User: The target is a TetR-type transcriptional regulator from Bifidobacterium.

Target sequence: MGRPKSDEQTAPEKMQEAFWQLYETKPIEKISVRQITELAGYNHATFYLYFSSVRDVREQIEDDLLAQRDVILQRCLHDGTLEMGPAISALATMLMPYGHVLLGPHGDPAFITRAEETAWPFLQSILFPGEPDIDSIADPAERKRRILLKQFYVSGIIGTFRAALNGSIMTDPAEIGSFVSEELLPRITPHTQEAGYVSA

Starting minibinder: MTKREQFKAFFKEILAQPKYSKPARTLIRYFLRVTDENPDIDIDFVLRNFQNALATVDYFFGDPEDENDRELAAKLDSFFKEIFADD

The predicted pose of the binder on its target:
């Protein structure tokens, strides 16, 4: 799907950019609709045509990030095999402008939960190919074990992004991809060594 | 002009043109902010990281049917050739 290519940004895009500039300097509770509209160059009523609240502006940016993630994952998927290094590197690149806030102390825990839950089908297909979904595992002990493994893997990847993108040292996205695919996943689970054929 | 001054001038010129894609402009704004907030940062390190970020997946800049994506890619290619001409 192509991006909008007109010579002008839309009103909601300008207000989203204004919101983000403010959000980089202060917690969301200190951002007002007036601040957004003044910076973006619109009146107060125009804001409410597109957004119900300041929190709705953040939510729409977060929705766009998850949609971009899904595009990245689809483009890195070849014949049922995810190119893990390139995928992680592209996700790190996508998050570079946002991650220091969203993954930091003023971020949005609900976004992290959504990112983890919606990323899991892709990770499961790589880590446990051909196996049933968690809800379909009949043995309660095996189902619990899979829940723990899911949480370990998704939290580990999110934590790696948080450390790499949280600010005091700019990290090359390709190095993040190499670390996850070549160093982290093989050490955590021997099963992922087969899936680690994908490289940056 | 120093490399830092060349970098800032080039990226501000790109950001003045909203015709380029939102993901590309967002990334460029991020790298500008990093250099502004970190006056001691090695500008070669910043430039190499940006170049590597661009190379990771075509989805940021890589629709060959989009005139603006082609234009931005050509401008970035020319800029990196000029800024690293003296290695």
């Amino acid at each position: 799907m192509g991006r909008p290519k007109s010579d002008e940004q839309t009103a909601p895009e300008k207000m989203q950019e204004a919101f983000w500039q403010l959000y980089e300097t202060k917690p969301i509770e200190k951002i007002s609709v007036r601040q957004i509209t003044e910076l973006a160059g619109y009146n107060h009523a125009t804001f409410y045509l597109y957004f119900s609240s300041v929190r709705d502006v953040r939510e729409q940016i977060e929705d766009d990030l998850l949609a971009q993630r899904d595009v990245i994952l689809q483009r890195c998927l070849h014949d049922g095999t995810l190119e893990m290094g390139p995928a992680i590197s592209a996700l790190a690149t996508m998050l570079m402008p946002y991650g220091h806030v969203l993954l930091g102390p003023h971020g949005d825990p609900a976004f992290i939960t959504r990112a983890e839950e919606t990323a899991w089908p892709f990770l499961q297909s790589i880590l446990f190919p051909g196996e049933p979904d968690i809800d379909s595992i009949a043995d309660p002990a095996e189902r619990k074990r899979r829940i723990l493994l899911k949480q370990f893997y998704v939290s580990g990847i999110i934590g790696t992004f948080r450390a790499a993108l949280n600010g005091s040292i700019m990290t090359d996205p390709a190095e993040i991809g190499s670390f996850v695919s070549e160093e982290l996943l093989p050490r955590i689970t021997p099963h992922t060594q087969e899936a680690g054929y994908v490289s940056a | 002009m120093t490399k830092r001054e060349q970098f800032k001038a080039f990226f501000k010129e790109i950001l003045a043109q909203p015709k380029y894609s939102k993901p590309a402009r967002t990334l460029i704004r991020y790298f500008l902010r990093v250099t502004d907030e970190n006056p001691d940062i090695d500008i070669d390190f910043v430039l190499r990281n940006f170049q590597n970020a661009l190379a990771t997946v075509d989805y940021f800049f890589g629709d060959p049917e989009d005139e603006n994506d082609r234009e931005l890619a050509a401008k970035l290619d020319s800029f990196f050739k000029e800024i690293f001409a003296d290695d």

Reply: The structures and binding outcomes discussed here are all computational estimates, and none has been measured.

User: Is K19Q/L27Y in the binder likely to strengthen binding?

Reply: No, it is predicted to weaken it, so the starting design remains the baseline. Leu27, in the binder's second helix, rests against target Thr93, Met96 and Pro97, while the binder's loop residue Lys19 only grazes target Ser6. The variant cannot be placed reliably on the target. Tyrosine's hydroxyl may suit that largely nonpolar patch poorly, though this step does not separate the two substitutions.

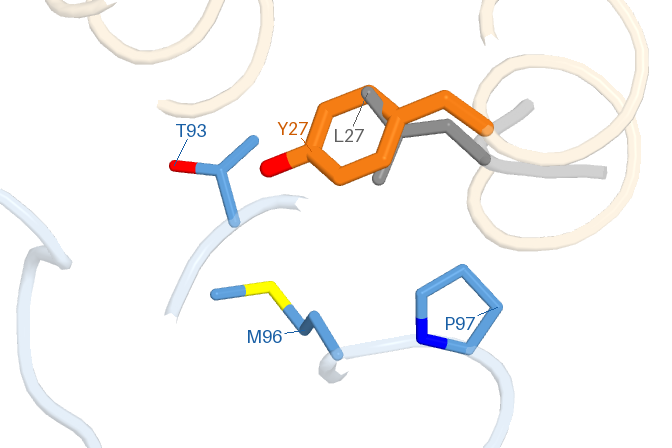
L27Y beside target Thr93, Met96 and Pro97, with the old side chain gray, the new one orange and the target's residues blue. In every panel, a dashed line is a polar contact in that particular model; the text follows the consensus of the predictions, so the two can differ.

User: Will the target be bound less tightly after S21E/Y30I/D58G?

Reply: Yes, far less tightly, by prediction. Binder Tyr30, also in helix 2, lies against target Met96 and Pro97. The other positions contribute little directly: Ser21 has no consistent partner, and Asp58 just brushes target Arg75. No dependable binding arrangement emerges for the variant. A plausible cause is that a short, branched isoleucine cannot cover the surface that a flat ring does.

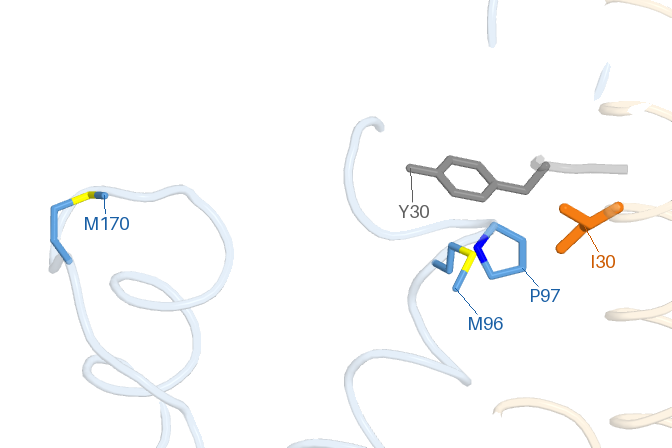
Y30I with target Met96, Pro97 and Met170.

User: Say what F45W/F60Q does to the interaction with the target.

Reply: It loosens the predicted interaction. Both positions are in binder helix 3, where Phe45 skims target Met170 and Phe60 sits against target Thr93 and Met94. Glutamine gives up a broad hydrophobic face, and tryptophan adds bulk. Either could be responsible, since the variant's placement is too uncertain to show new contacts.

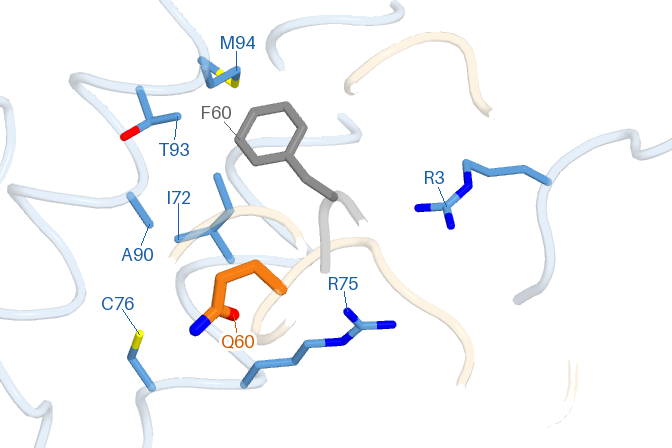
F60Q, overlaid on the earlier design's pose, with target residues including Ile72, Thr93 and Met94.

User: Would Y30R/F60L hurt how this binder sticks to the target?

Reply: Yes, it's predicted to hurt badly. The binder loses the Tyr30 ring from target Met96 and Pro97, and the Phe60 ring from target Thr93 and Met94, and no convincing complex results. Arginine brings a charge to a nonpolar surface, while leucine stays hydrophobic but is smaller. Both may contribute.

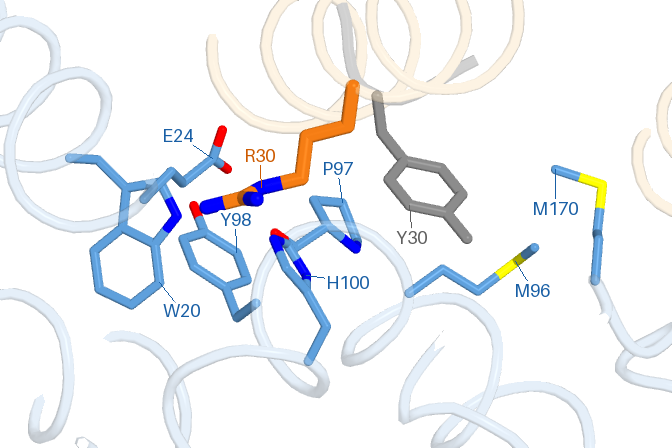
Y30R, overlaid on the earlier design's pose, with target residues including Trp20, Met96 and Pro97.

User: Does L27I/F31I/A53E make the binder–target association less stable?

Reply: No, computed stability is about the same, and the baseline stays. Binder Ile27 keeps target Thr93 and Pro97 but lets go of Met96, which position 31 also stops touching. Meanwhile, Glu53 in binder helix 3 hydrogen-bonds to target Thr93, and the binder shifts, with its Gly62 backbone bonding to target Arg75. The polar gains may offset the lost packing.

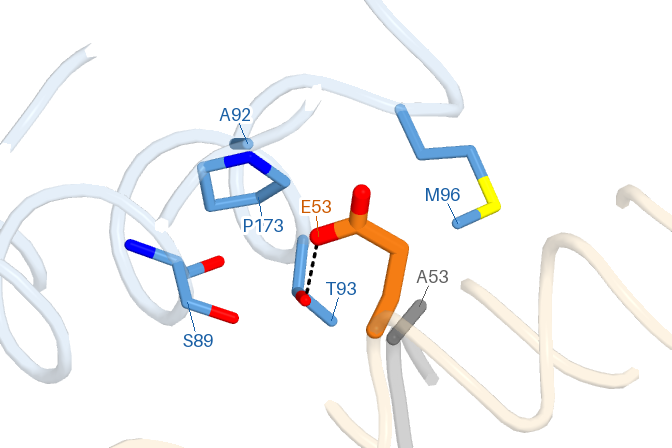
A53E with target Ser89, Ala92, Thr93, Met96 and Pro173.

User: Is R33K/F60D likely to strengthen binding?

Reply: No, it is expected to weaken it greatly. Arg33 in binder helix 2 forms a salt bridge with target Glu24, and lysine keeps the charge with less reach. Aspartate replaces the ring beside target Thr93 and Met94 with a small charged group that is costly to bury. That seems the harsher change, but there is no trustworthy pose to confirm it.

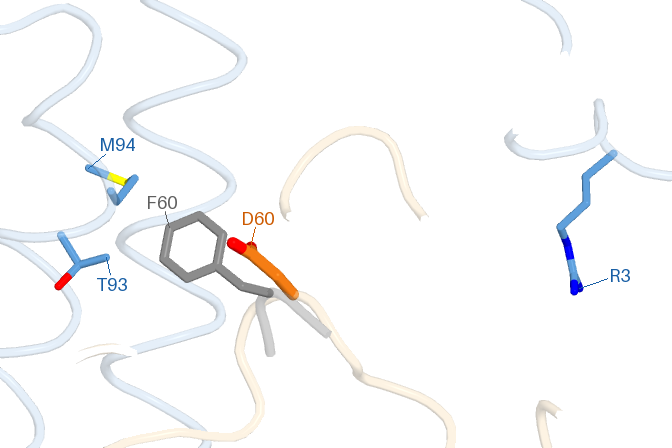
F60D with target Arg3, Thr93 and Met94.

User: Will the target be bound less tightly after F31M/F45P/F60N?

Reply: No, about equally tightly in the prediction, so nothing is carried forward. Binder Met31 only grazes target Met96, and Pro45 loses a faint contact with target Met170. The binder repositions, with Asn60 against target Ala90 and Thr93, its Phe61 reaching Thr93, and its Gly62 backbone hydrogen-bonding to target Arg75. A polar residue can therefore be tolerated at position 60, perhaps when its neighbours compensate.

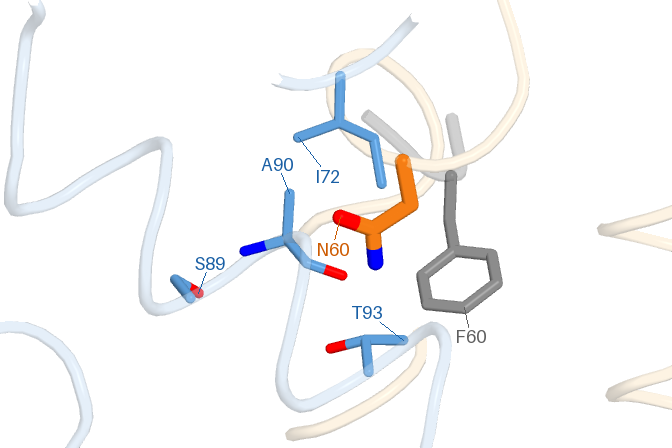
F60N, with the old binder overlaid on the new pose, near target Ile72, Ser89, Ala90 and Thr93.

User: Say what T35A/A55P does to the interaction with the target.

Reply: Nothing notable; the modelled interaction holds and the baseline is unchanged. Neither binder position touches the target consistently, before or after. Proline often disturbs a helix, yet although the binder moves and its Phe60 leaves target Thr93, no clear cost appears.

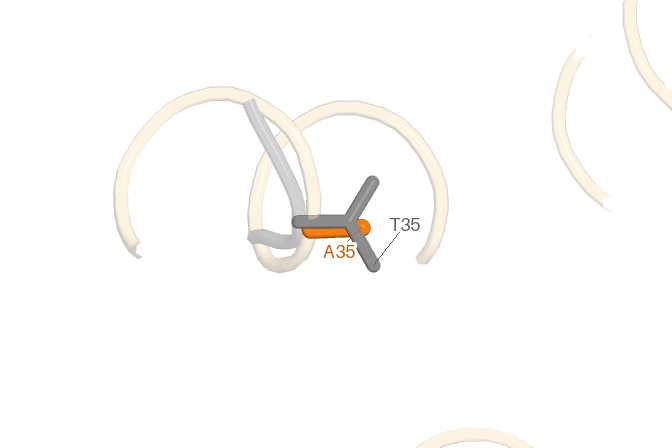
T35A, with the old binder overlaid on the new pose and no target residue close enough to draw.

User: Would Y30F/F61W hurt how this binder sticks to the target?

Reply: No, no real effect is predicted, and the baseline stays. Binder Phe30 retains target Met96 and Pro97, suggesting that the ring matters more than tyrosine's hydroxyl. In helix 3, Trp61 reaches target Gln68, Ile72 and Met94, where Phe61 had no lasting contact. Binder Phe60 moves from target Thr93 to Arg75 and Cys76. Extra contacts do not necessarily add up to an advantage.

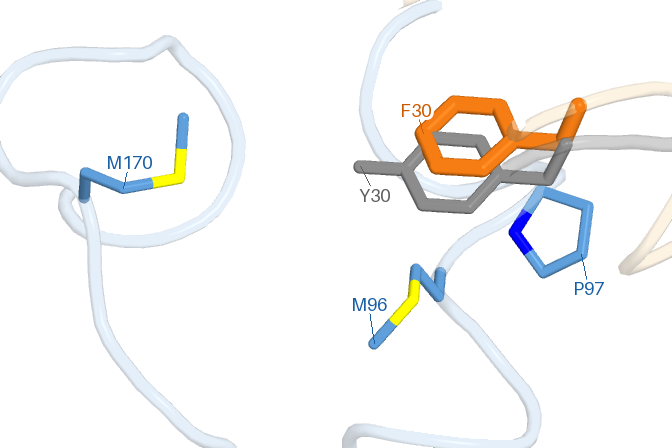
Y30F with target Met96, Pro97 and Met170.

User: Does L27Q/K81G make the association less stable?

Reply: Yes, it is computed to be less stable, with no well-defined complex. Glutamine puts a polar amide where binder Leu27 meets target Thr93, Met96 and Pro97, probably a poor exchange. Binder Lys81 has no regular target partner, but glycine there could also loosen helix 4.

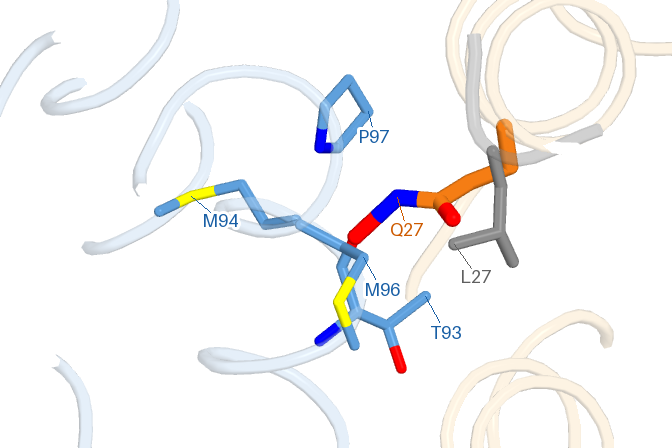
L27Q with target Thr93, Met94, Met96 and Pro97.

User: Is L27I/N49V likely to strengthen binding?

Reply: Yes, the predicted gain is large, and this becomes the baseline. In binder helix 3, Asn49 only skirts target Thr171, Asp172 and Pro173, whereas Val49 settles against Met170 and Asp172. Binder Asn38 and Val46 also gain contacts with target Ile169 and Met170, respectively. Ile27 keeps target Thr93 and Pro97, as in the earlier neutral step containing L27I. That points toward nonpolar valine fitting the target's Met170 loop, although N49V is never tested alone.

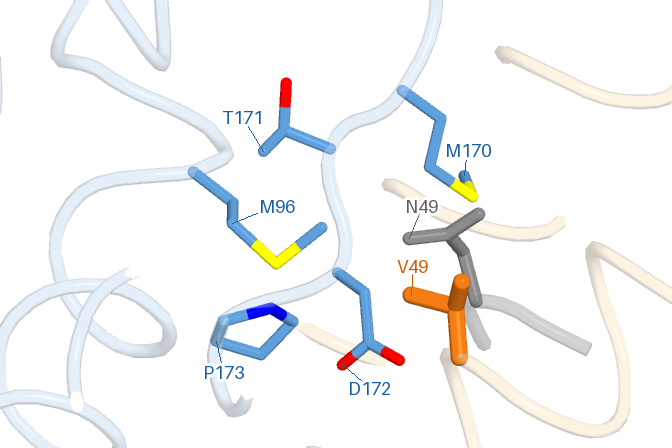
N49V with target Met96, Met170, Thr171, Asp172 and Pro173.

User: Will the target be bound less tightly after T26I/I27F?

Reply: No, it is modelled as bound about equally tightly, so the baseline stands. Binder Ile26 adds target Pro97 to the Tyr98 contact that threonine makes, while Phe27 keeps Pro97 but loses Thr93. As the binder shifts, its Arg25 trades target Glu13 for Gln9 and Glu17, and its Asn38 leaves target Ile169. Gains and losses seem to balance, and position 27 evidently tolerates a nonpolar ring here.

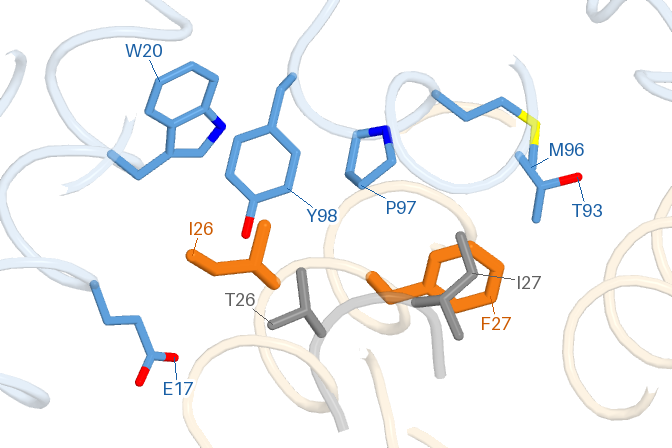
T26I/I27F with target residues including Thr93, Met96, Pro97 and Tyr98.

User: Say what I27N/R33K/F60Q does to the interaction with the target.

Reply: It sharply loosens the predicted interaction. Three contact points change together: binder Ile27 on target Thr93 and Pro97, binder Arg33 paired with target Glu24, and binder Phe60 on target Thr93 and Met94. The variant has no reliable placement. Replacing two hydrophobic side chains with amides is a likely cause, though the blame cannot be divided.

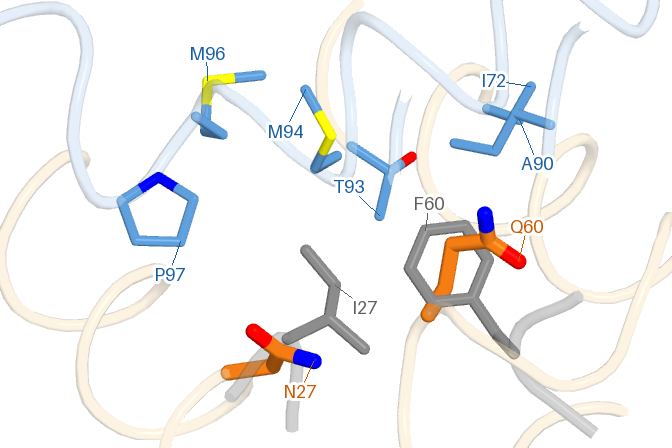
I27N/F60Q with target Ile72, Ala90, Thr93, Met94, Met96 and Pro97.

User: Would I27E/R33K hurt how this binder sticks to the target?

Reply: Yes, it's predicted to hurt a great deal, leaving the bound arrangement uncertain. Glutamate would have to shed water to take binder Ile27's place against target Thr93 and Pro97, which offer no countercharge. Lysine may also pair less well with target Glu24. Every step containing R33K fares much worse, but each also removes a hydrophobic contact, so its own effect is unknown.

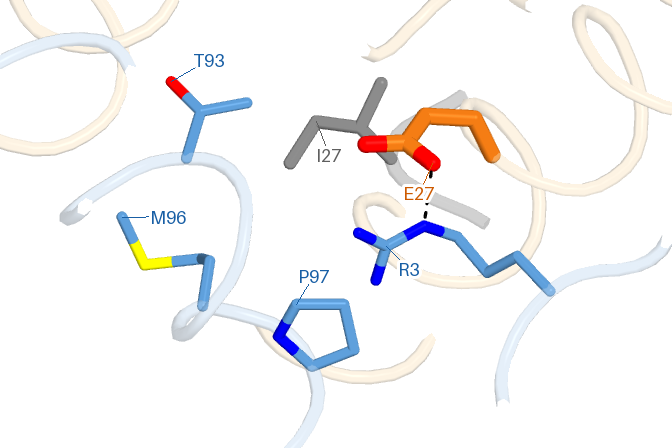
I27E with target Arg3, Thr93, Met96 and Pro97.

User: Does S21L make the association less stable?

Reply: No, the computed association becomes far more stable, and S21L joins the baseline. Neither serine nor leucine at this binder loop position touches the target steadily in this comparison, so direct contacts do not explain the gain. The pose changes, however: binder Phe45 meets target Asp172, Val57 meets target Met94, and Thr56 moves from target Ser89 to Thr93. Binder Asn52 gives up its hydrogen bond to Asp172. Leucine may act indirectly, favouring a loop shape that seats helix 3 better.

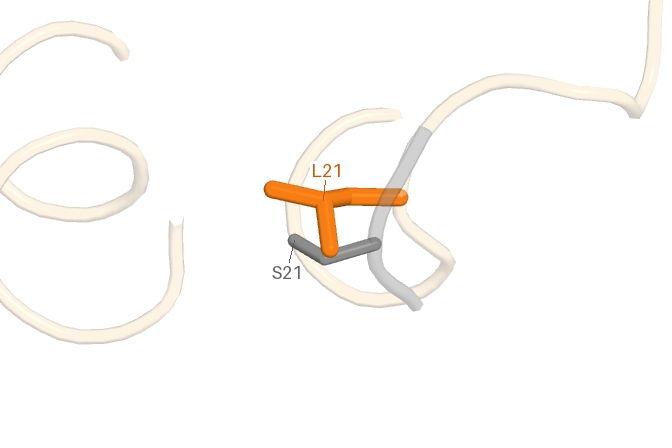
S21L, with no target residue close enough to draw.

User: Is F7G/T26I/L76A likely to strengthen binding?

Reply: Yes, stronger binding is predicted, and all three substitutions enter the baseline. Binder Ile26 touches target Pro97 and Tyr98, as Thr26 does just before this step, but offers their rings a more hydrophobic surface. Positions 7 and 76, in binder helices 1 and 4, have no consistent target contact either way. T26I is the easiest to rationalize, but it is not isolated, and it gave no gain alongside I27F.

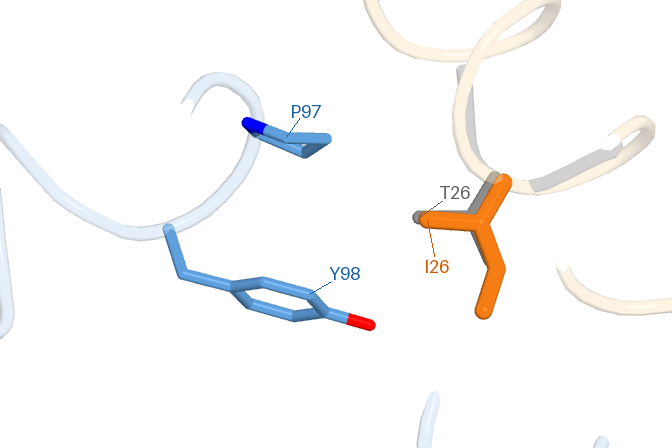
T26I with target Pro97 and Tyr98.

User: Will the target be bound less tightly after K22L?

Reply: Yes, less tightly according to the prediction, so lysine stays. In binder helix 2, Lys22 lies along target Glu13, hydrogen-bonds to Gln16 and forms a salt bridge with Asp64. Leucine preserves only the Glu13 contact. Elsewhere, binder Ile27 loses target Thr93, and binder Arg33 gains a hydrogen bond to target His100. This polar, acidic part of the target appears to need lysine's charged tip.

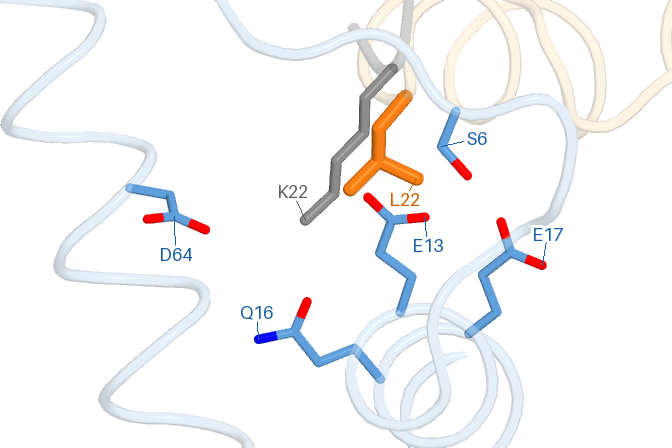
K22L with target Ser6, Glu13, Gln16, Glu17 and Asp64.

User: Say what L21G/F45I/V46Y does to the interaction with the target.

Reply: It greatly loosens the modelled interaction and is not kept. In the current baseline, binder Leu21 does reach target Lys5, Phe45 covers target Met170 and Asp172, and Val46 brushes Met170. None of the replacements holds a steady contact. Binder Pro18 also loses target Glu8 and Gln9, and binder Tyr30 loses Met170. Weakening two separate patches at once may explain the size of the drop.

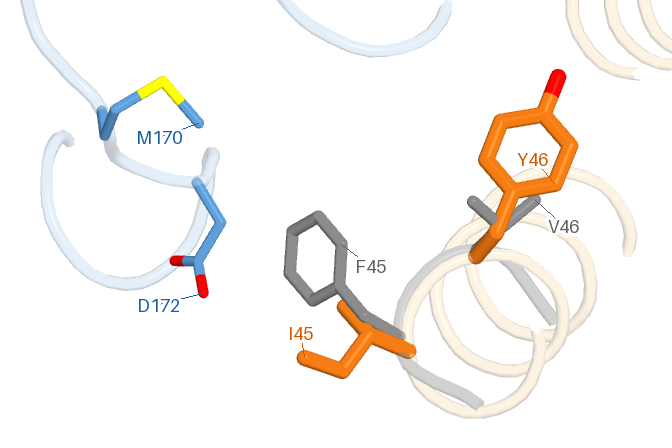
F45I/V46Y with target Met170 and Asp172.

User: Which design comes out best overall?

Reply: The one carrying F7G/S21L/T26I/L27I/N49V/L76A. It is predicted to bind far better than the start, with a confidently modelled interface.

Final sequence: MTKREQGKAFFKEILAQPKYLKPARIIIRYFLRVTDENPDIDIDFVLRVFQNALATVDYFFGDPEDENDRELAAKADSFFKEIFADD

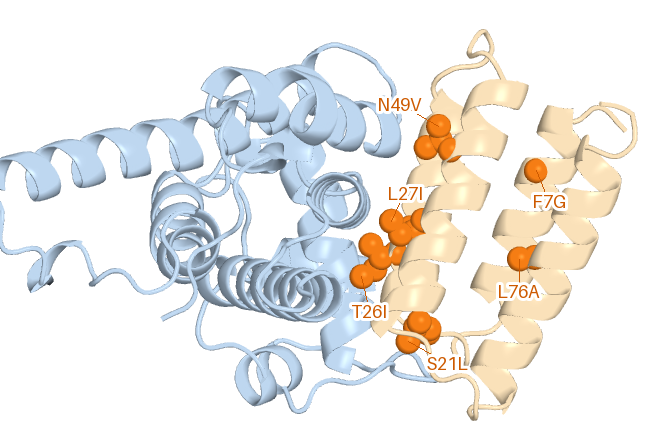
The whole final complex, with the target pale blue, the binder pale orange and side chains that differ from the start as orange spheres.

User: What does this target want from a binder?

Reply: The predictions favour a hydrophobic centre with charged partners around it. On binder helix 2, that means Ile26, a nonpolar residue at 27 and an aromatic ring at 30, together covering target Thr93, Met96, Pro97 and Tyr98. On helix 3, Phe45 and a small hydrophobic side chain such as Val49 meet the target's Met170 loop, while binder Phe60 and Phe61 lie around target Ile72. Leucine is favoured at binder loop position 21. Toward the edge, binder Lys22 pairs with target Asp64, and binder Arg25, Arg29 and Arg33 pair with target Glu13, Glu17 and Glu24.

The predictions argue against polar or charged residues at 27, losing the ring at 30, removing the charge at 22, and changing 21, 45 and 46 together in ways that shed their contacts. Replacing Phe60 usually accompanies a loss, though one asparagine variant holds level. Only S21L and K22L are tested singly, so the other preferences are inferred from combined substitutions and modelled contacts.